User: What chemical problem does this site on the KEOPS complex Pcc1-like subunit, from a Candidatus Bathyarchaeota archaeon, pose for a nanobody?

Target: MVILMVKAEAKITIPFNSSTTLRAVAKAISIDDKNQPSRKASVKTKVEKRTLKVTIKADDIPSLRATFNSHLRLILACMGVIENLKSLR

Starting nanobody: EVQLVESGGGLVQAGDSLRLSCTASGRTSSALITAWFRQAPGKEREFVSVIEWGTGRTDYADSVRGRFSISADSAKNTVYLQMNSLKPEDTAVYYCAVFFWEYGEESGIFEFTLHWGQGTQVTVSS

Folding the sequences together gives this model.
């Protein structure tokens, strides 16, 4: 059986009013990325002009969704939102 | 381009109510999350409330829980924040933040973008 590799990509863009908050979130995401080995996805995080940009590339849609959800949850937690949203399951 | 307009702010007395609105307009997009934040003079912007469009799930900061209520009207692309039993400590500029997504048919890329409104002033006198 031939397995067809399907690449999928998502970009997350979040502008911040505070450079301090932006740097704290970006640092937290960077540390988390280094501690979670990529299986079927890669993540690139950039800070540009008070904007957090996260690019996710994955082998398939389920992998993209899982990686997107984990990063979105981390970003929202750092912004104080998801701590009160205990389950997005 | 996506544009957000907050409205409903004003000057009220302690104990009064206000209802804020956040209306989205612009290009094709789908809202995932709308959140309200506020920023008092000399303080950092803080989370107030959030609603998830698909599920209708809501949450609130402890300081406003039981007094504020968030709701959405998908037909009008509008999210409301009902603020009851207002206190002087609620005085702030209130911002809506809306997380949208778009799919680029030619690029094949999903784009998820958070947009901030310009804010509406709420002042609660004692």
């Amino acid at each position: 059986m031939v397995i067809l590799m399907v690449k999928a990509e998502a970009k997350i863009t979040i502008p911040f009013n505070s450079s301090t908050t932006l740097r704290a979130v970006a640092k937290a995401i960077s540390i988390d990325d280094k501690n979670q080995p990529s299986r079927k996805a890669s993540v690139k995080t950039k800070v540009e002009k008070r904007t957090l940009k996260v690019t996710i590339k994955a082998d398939d849609i389920p992998s993209l969704r899982a990686t997107f959800n984990s990063h979105l949850r981390l970003i929202l937690a750092c912004m104080g939102v998801i701590e009160n949203l205990k389950s997005l399951r | 381009e996506v544009q957000l307009v907050e409205s409903g702010g004003g000057l009220v007395q302690a104990g009064d109510s206000l209802r804020l609105s956040c209306t989205a307009s612009g290009r094709t997009s789908s809202a995932l999350i709308t959140a309200w934040f506020r920023q008092a003079p000399g303080k950092e912007r803080e989370f107030v409330s959030v609603i998830e469009w698909g599920t209708g799930r809501t949450d609130y900061a402890d300081s406003v829980r039981g007094r504020f209520s968030i709701s959405a009207d998908s037909a009008k692309n509008t999210v409301y924040l009902q603020m009851n039993s207002l206190k002087p400590e609620d005085t702030a500029v209130y911002y809506c933040a809306v997380f949208f997504w778009e799919y680029g048919e030619e690029s094949g890329i999903f784009e998820f973008t958070l947009h901030w409104g310009q804010g509406t002033q709420v002042t609660v006198s004692s």

Expert: The site combines a strand edge, whose backbone offers hydrogen bonds, with largely hydrophobic helices and a nearby loop. A binder has to satisfy that polar backbone while covering the greasy surface beside it. In the starting design, CDR3 pairs with the strand, and framework residues meet the target's Gly80 and Val81.

All structures here are computed, and every change in binding is a model's prediction about the interface, not a measurement. Numbering runs sequentially along each chain, without an antibody scheme. Each candidate is compared with the template, the best design so far.

User: What does L32Y do in CDR1?

Expert: It is favored by the calculation. The binder's Leu32 has no consistent contact, whereas tyrosine rests against the target's helical Leu72. The longer aromatic side chain probably reaches hydrophobic surface that leucine misses. Tyr32 joins the template.

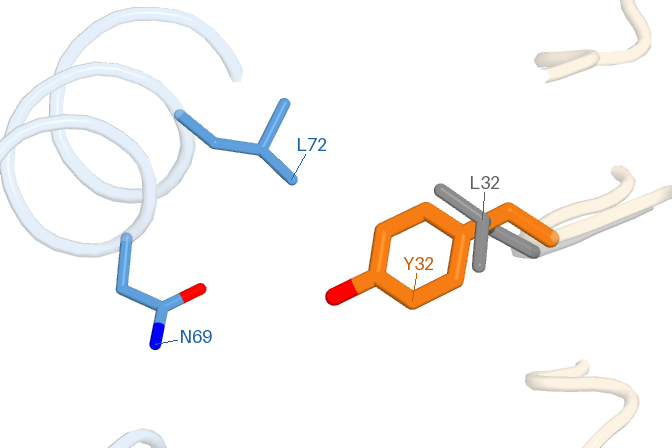
L32Y near the target's Asn69 and Leu72, with the old side chain gray, the new one orange and target residues blue. Only one of the repeated predictions is pictured each time, with dashes for its possible hydrogen bonds; the discussion ignores those that don't recur across predictions.

User: And F112S, in CDR3?

Expert: The calculation disfavors it. The binder's Phe112 forms backbone hydrogen bonds with the target's Lys11 and Thr13 and lays its ring on Ile12 and Phe68. With serine, the model cannot place the nanobody reliably. Serine could make the same backbone bonds, so the missing ring is the likely cause.

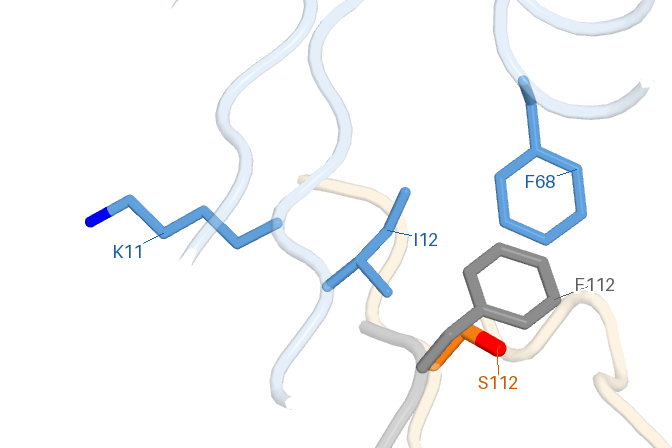
F112S beside the target's Lys11, Ile12 and Phe68.

User: How about F99I with F112W, both in CDR3?

Expert: This pair is strongly disfavored, and its binding mode is uncertain. In the template, Phe99 covers the target's Ile12, Ile14 and Leu72, adjoining the patch under Phe112. Both mutations reshape that hydrophobic cluster, and this candidate cannot separate their effects.

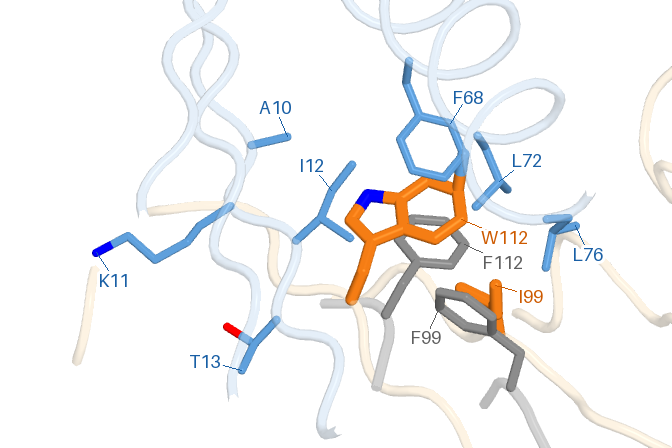
F99I and F112W amid target residues including Ile12, Phe68 and Leu72.

User: What happens with G108Y, also in CDR3?

Expert: The calculation comes out heavily against it and finds no dependable arrangement. The binder's Gly108 only grazes the target's Glu9, so lost contacts explain little. The loop may need glycine's flexibility or lack room for a ring.

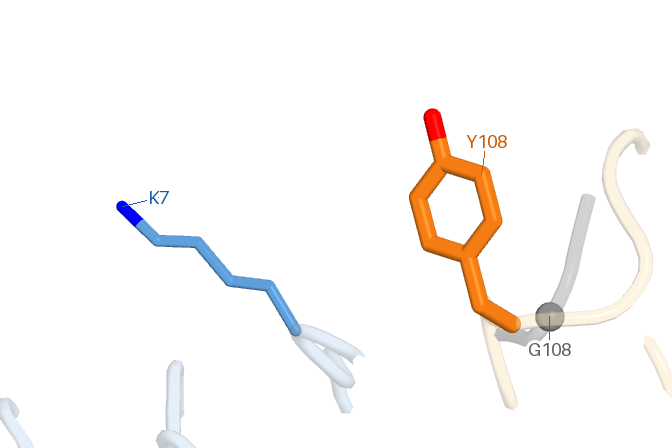
G108Y near the target's Lys7.

User: And F112W alone?

Expert: It is strongly disfavored, with no trustworthy placement, so the earlier pair's result need not involve F99I. Since both serine and tryptophan fare poorly, the space against the target's Ile12 and Phe68 seems to suit a hydrophobic group of phenylalanine's size.

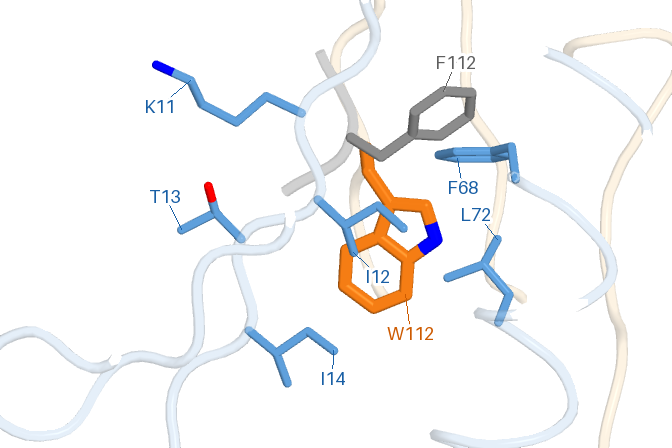
F112W with target residues including Ile12, Phe68 and Leu72.

User: What about the next CDR3 position, with T113S?

Expert: This candidate is disfavored. The binder's Thr113 sits against the target's Thr13, which serine hardly reaches, and framework Phe47 also loses the target's Gly80. Threonine's methyl group may supply packing, and its branching suits a strand.

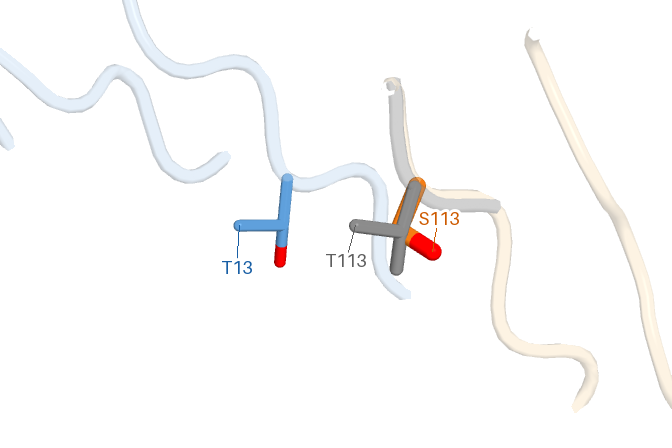
T113S opposite the target's Thr13.

User: How does I33S in CDR1 fare together with F99P?

Expert: The calculation strongly disfavors them and leaves the complex ill defined. The binder's Ile33 only brushes the target's Leu76, while Phe99 covers Ile12, Ile14 and Leu72. Proline removes that ring and constrains the backbone, a plausible cost, though serine may contribute.

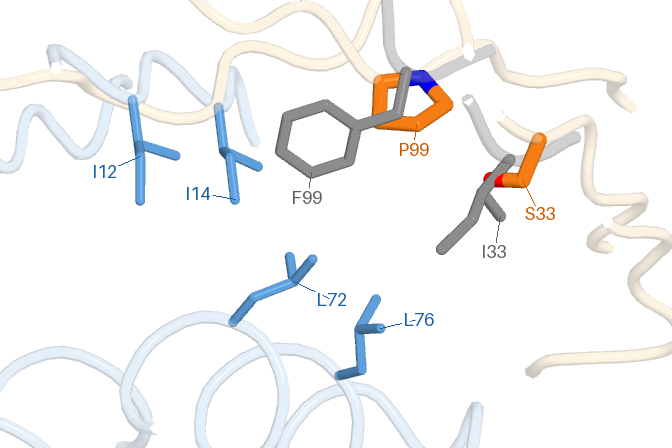
I33S and F99P, laid onto the template's pose, near the target's Ile12, Ile14, Leu72 and Leu76.

User: And Y32G with I33K?

Expert: They are sharply disfavored, with no reliable pose. Glycine removes the ring resting on the target's Leu72, and lysine brings a charge near the hydrophobic Leu76. Either could be responsible.

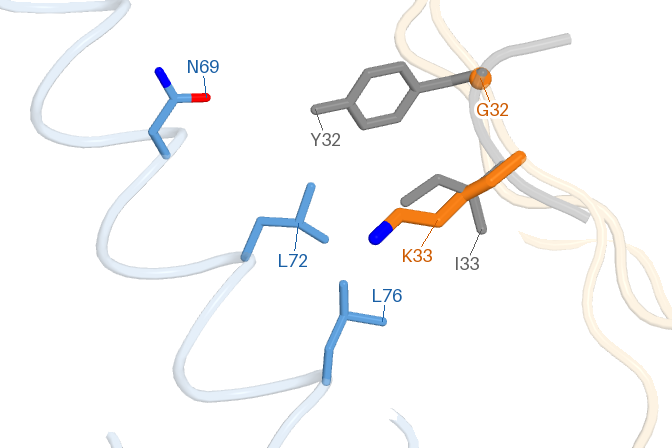
Y32G and I33K, laid onto the template's pose, near the target's Asn69, Leu72 and Leu76.

User: What comes of F99G with I109R, in CDR3?

Expert: The calculation disfavors this by a wide margin and settles on no clear complex. Glycine strips the side chain from binder position 99, while arginine replaces an isoleucine lying against the target's Glu9 and Lys11. Arginine could attract the first and repel the second, but its own effect is unresolved.

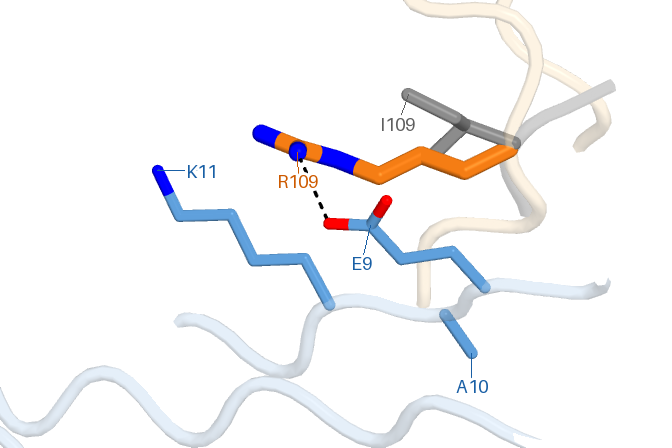
I109R beside the target's Glu9, Ala10 and Lys11.

User: What does T113I do?

Expert: It is disfavored by the calculation. Isoleucine makes only glancing contact with the target's Thr13, although the binder's Tyr32 gains the target's Phe68. Branching alone is apparently insufficient. Given the serine result, threonine's combination of size, methyl and hydroxyl seems to fit best.

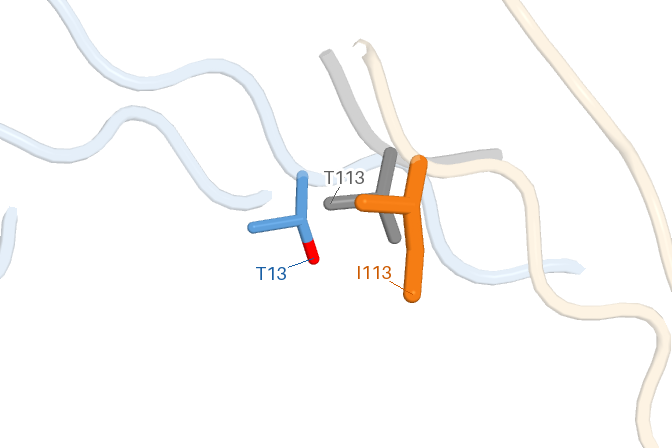
T113I opposite the target's Thr13.

User: And I109P with F110L, in CDR3?

Expert: The pair is heavily disfavored, and its placement is doubtful. The binder's Phe110 bonds through its backbone to the target's Glu9 and Lys11 and nestles against Ala10 and Leu64. Leucine may fill that space poorly, or proline, replacing Ile109 alongside the strand, may distort the pairing.

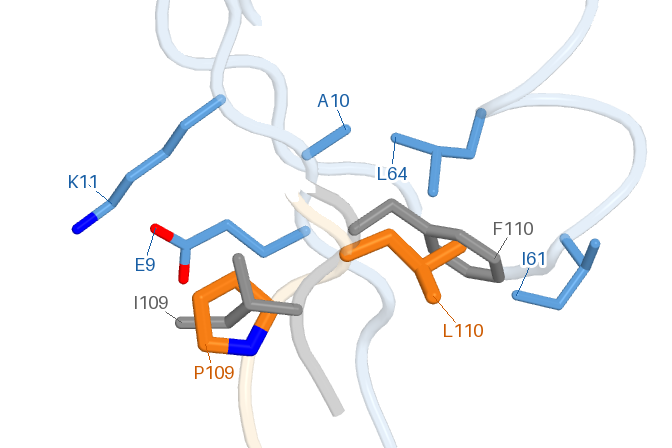
I109P and F110L near the target's Glu9, Ala10, Lys11, Ile61 and Leu64.

User: How about F110N by itself?

Expert: The calculation strongly disfavors it and yields no convincing pose. A small polar amide is probably a poor substitute for a ring against the target's nonpolar Ala10 and Leu64.

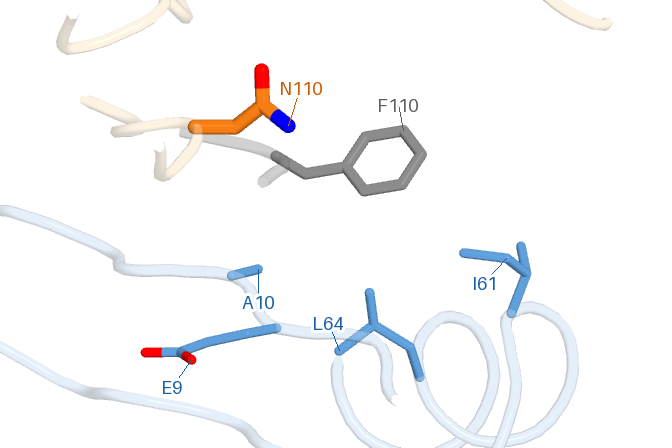
F110N near the target's Glu9, Ala10, Ile61 and Leu64.

User: And I109V?

Expert: It is neither favored nor disfavored. Valine keeps the contacts with the target's Glu9 and Lys11 and adds Ala10, suggesting that either branched hydrophobic residue serves. The template retains Ile109.

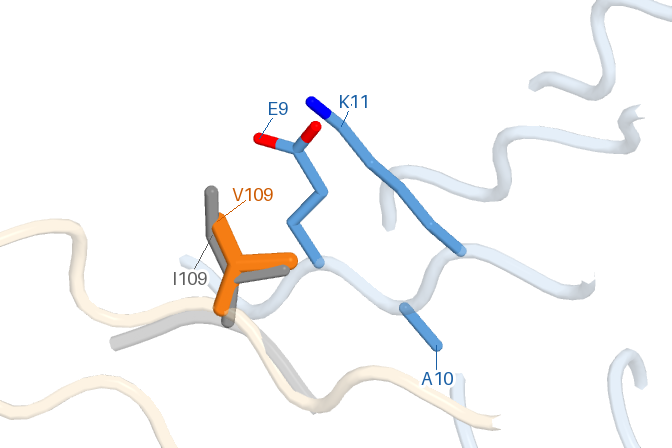
I109V against the target's Glu9, Ala10 and Lys11.

User: What about F99I with F110Y?

Expert: This candidate is strongly disfavored, with an uncertain binding mode. Tyrosine adds a hydroxyl to the ring beside the target's Ala10 and Leu64, and isoleucine changes the shape facing Ile12, Ile14 and Leu72. Neither can be singled out.

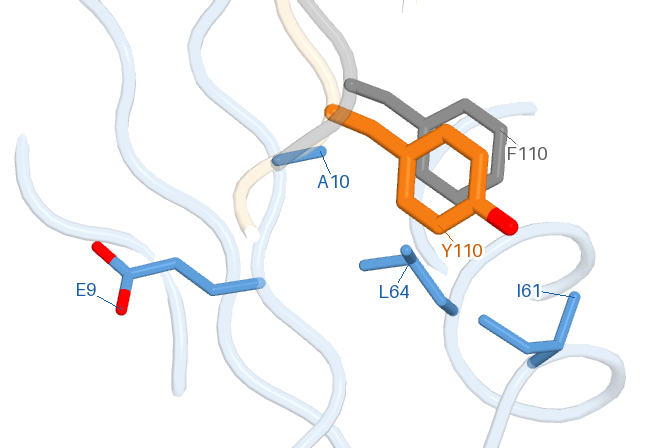
F110Y near the target's Glu9, Ala10, Ile61 and Leu64.

User: And F99A with F110L?

Expert: The calculation weighs heavily against them and cannot position the nanobody confidently. Both mutations shrink hydrophobic side chains, over the target's Leu72 and Leu64 respectively. Lost packing is a reasonable guess, though each one's share is unknown.

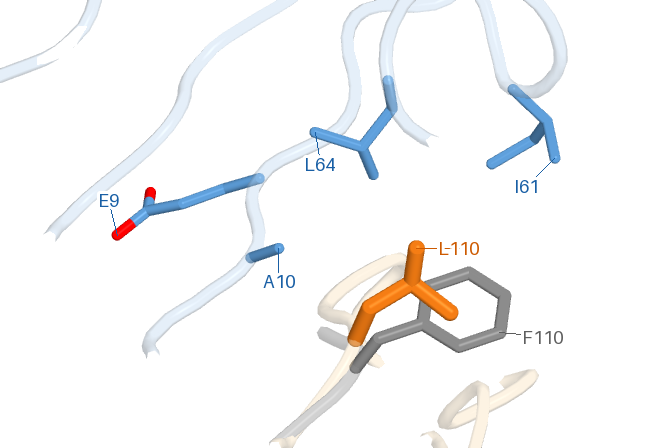
F110L near the target's Glu9, Ala10, Ile61 and Leu64.

User: What happens with R57S in CDR2 plus F99L?

Expert: The pair is strongly favored by the calculation. The binder's Arg57 has no lasting contact, but serine lies against the target's Leu85. Leu99 keeps the target's Leu72 while giving up Ile12 and Ile14. Elsewhere, the binder's Tyr32 gains the target's Phe68 and a hydrogen bond to Ser87, and the binder's Ile33 meets Leu85.

Removing a long, charged side chain may let the target's C-terminal stretch approach, or leucine may let the surfaces settle together. Neither mutation is tested alone, so both share the credit and enter the template. Position 99 evidently need not be aromatic.

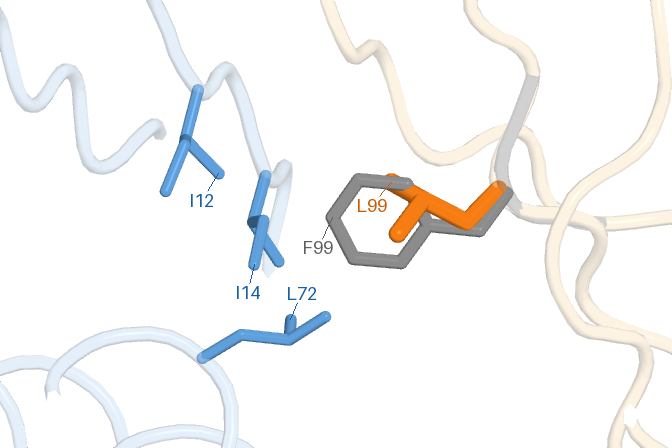
F99L beside the target's Ile12, Ile14 and Leu72.

User: How do E102T and G108N fare in CDR3?

Expert: They are disfavored. Binder position 102 makes no steady contact either way. Where Gly108 skims the target's Glu9, asparagine hydrogen bonds to the backbone of Lys7, but the pose shifts. The binder's Tyr32 trades its bond to the target's Ser87 for one to Asn69, Ile33 moves from the target's Leu85 to Leu76, and Phe47 loses the target's Val81. The new contacts apparently fail to repay those losses.

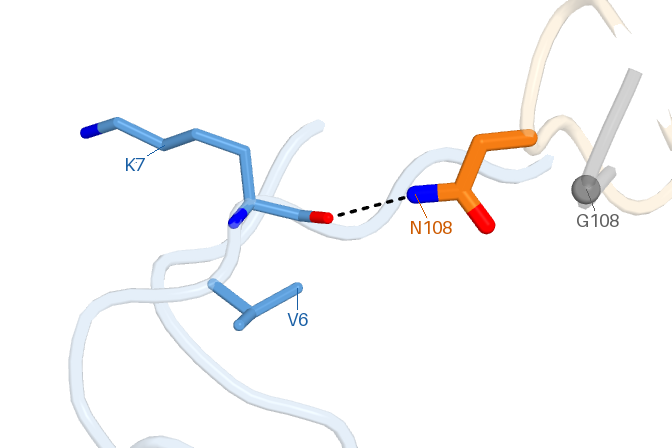
G108N near the target's Val6 and Lys7.

User: And I109R with F110N?

Expert: The calculation disfavors them strongly, leaving no credible pose. The template's Ile109 and Phe110 pack along the target's Glu9, Ala10 and Lys11, with the ring reaching Leu64. F110N alone is already very costly on the earlier template, so this reveals little about arginine.

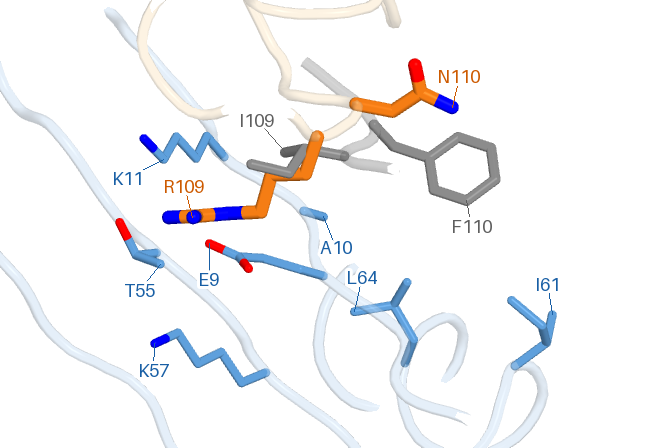
I109R and F110N, laid onto the template's pose, near target residues including Glu9, Ala10, Lys11 and Leu64.

User: Which design comes out best overall?

Expert: The one carrying L32Y, R57S and F99L. The calculation strongly favors it over the start and is confident of its interface.

Final nanobody: EVQLVESGGGLVQAGDSLRLSCTASGRTSSAYITAWFRQAPGKEREFVSVIEWGTGSTDYADSVRGRFSISADSAKNTVYLQMNSLKPEDTAVYYCAVLFWEYGEESGIFEFTLHWGQGTQVTVSS

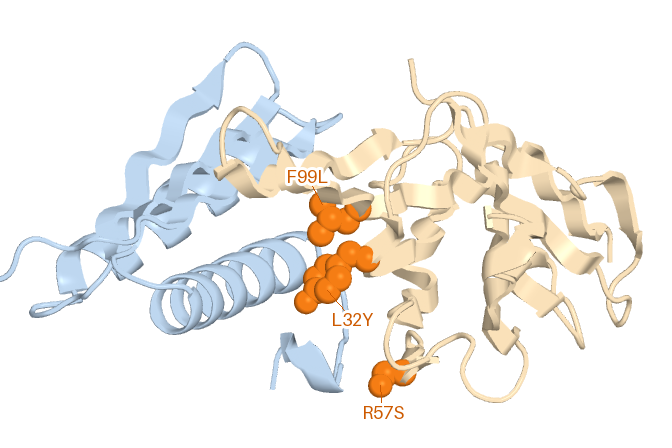
The final complex, with the target pale blue, the binder pale orange and side chains that differ from the start as orange spheres.

User: What does this target want from a binder?

Expert: The predictions favor a CDR3 whose backbone, at Phe110, Phe112 and Leu114, pairs with the target's Glu9, Lys11 and Thr13. They prefer phenylalanine at binder positions 110 and 112, covering the target's Leu64 and Phe68, with threonine at 113 and isoleucine or valine at 109.

Beyond the strand, they favor the binder's Tyr32 against the target's Phe68, Leu72 and Ser87, and the binder's Ser57 and Leu99 together, meeting the target's Leu85 and Leu72. Framework Phe37 and Phe47 cover the target's Val81, though neither is varied here.

They argue against a small polar residue at binder position 110 or 112, tryptophan at 112, a bulky ring in place of Gly108, and either serine or isoleucine at 113.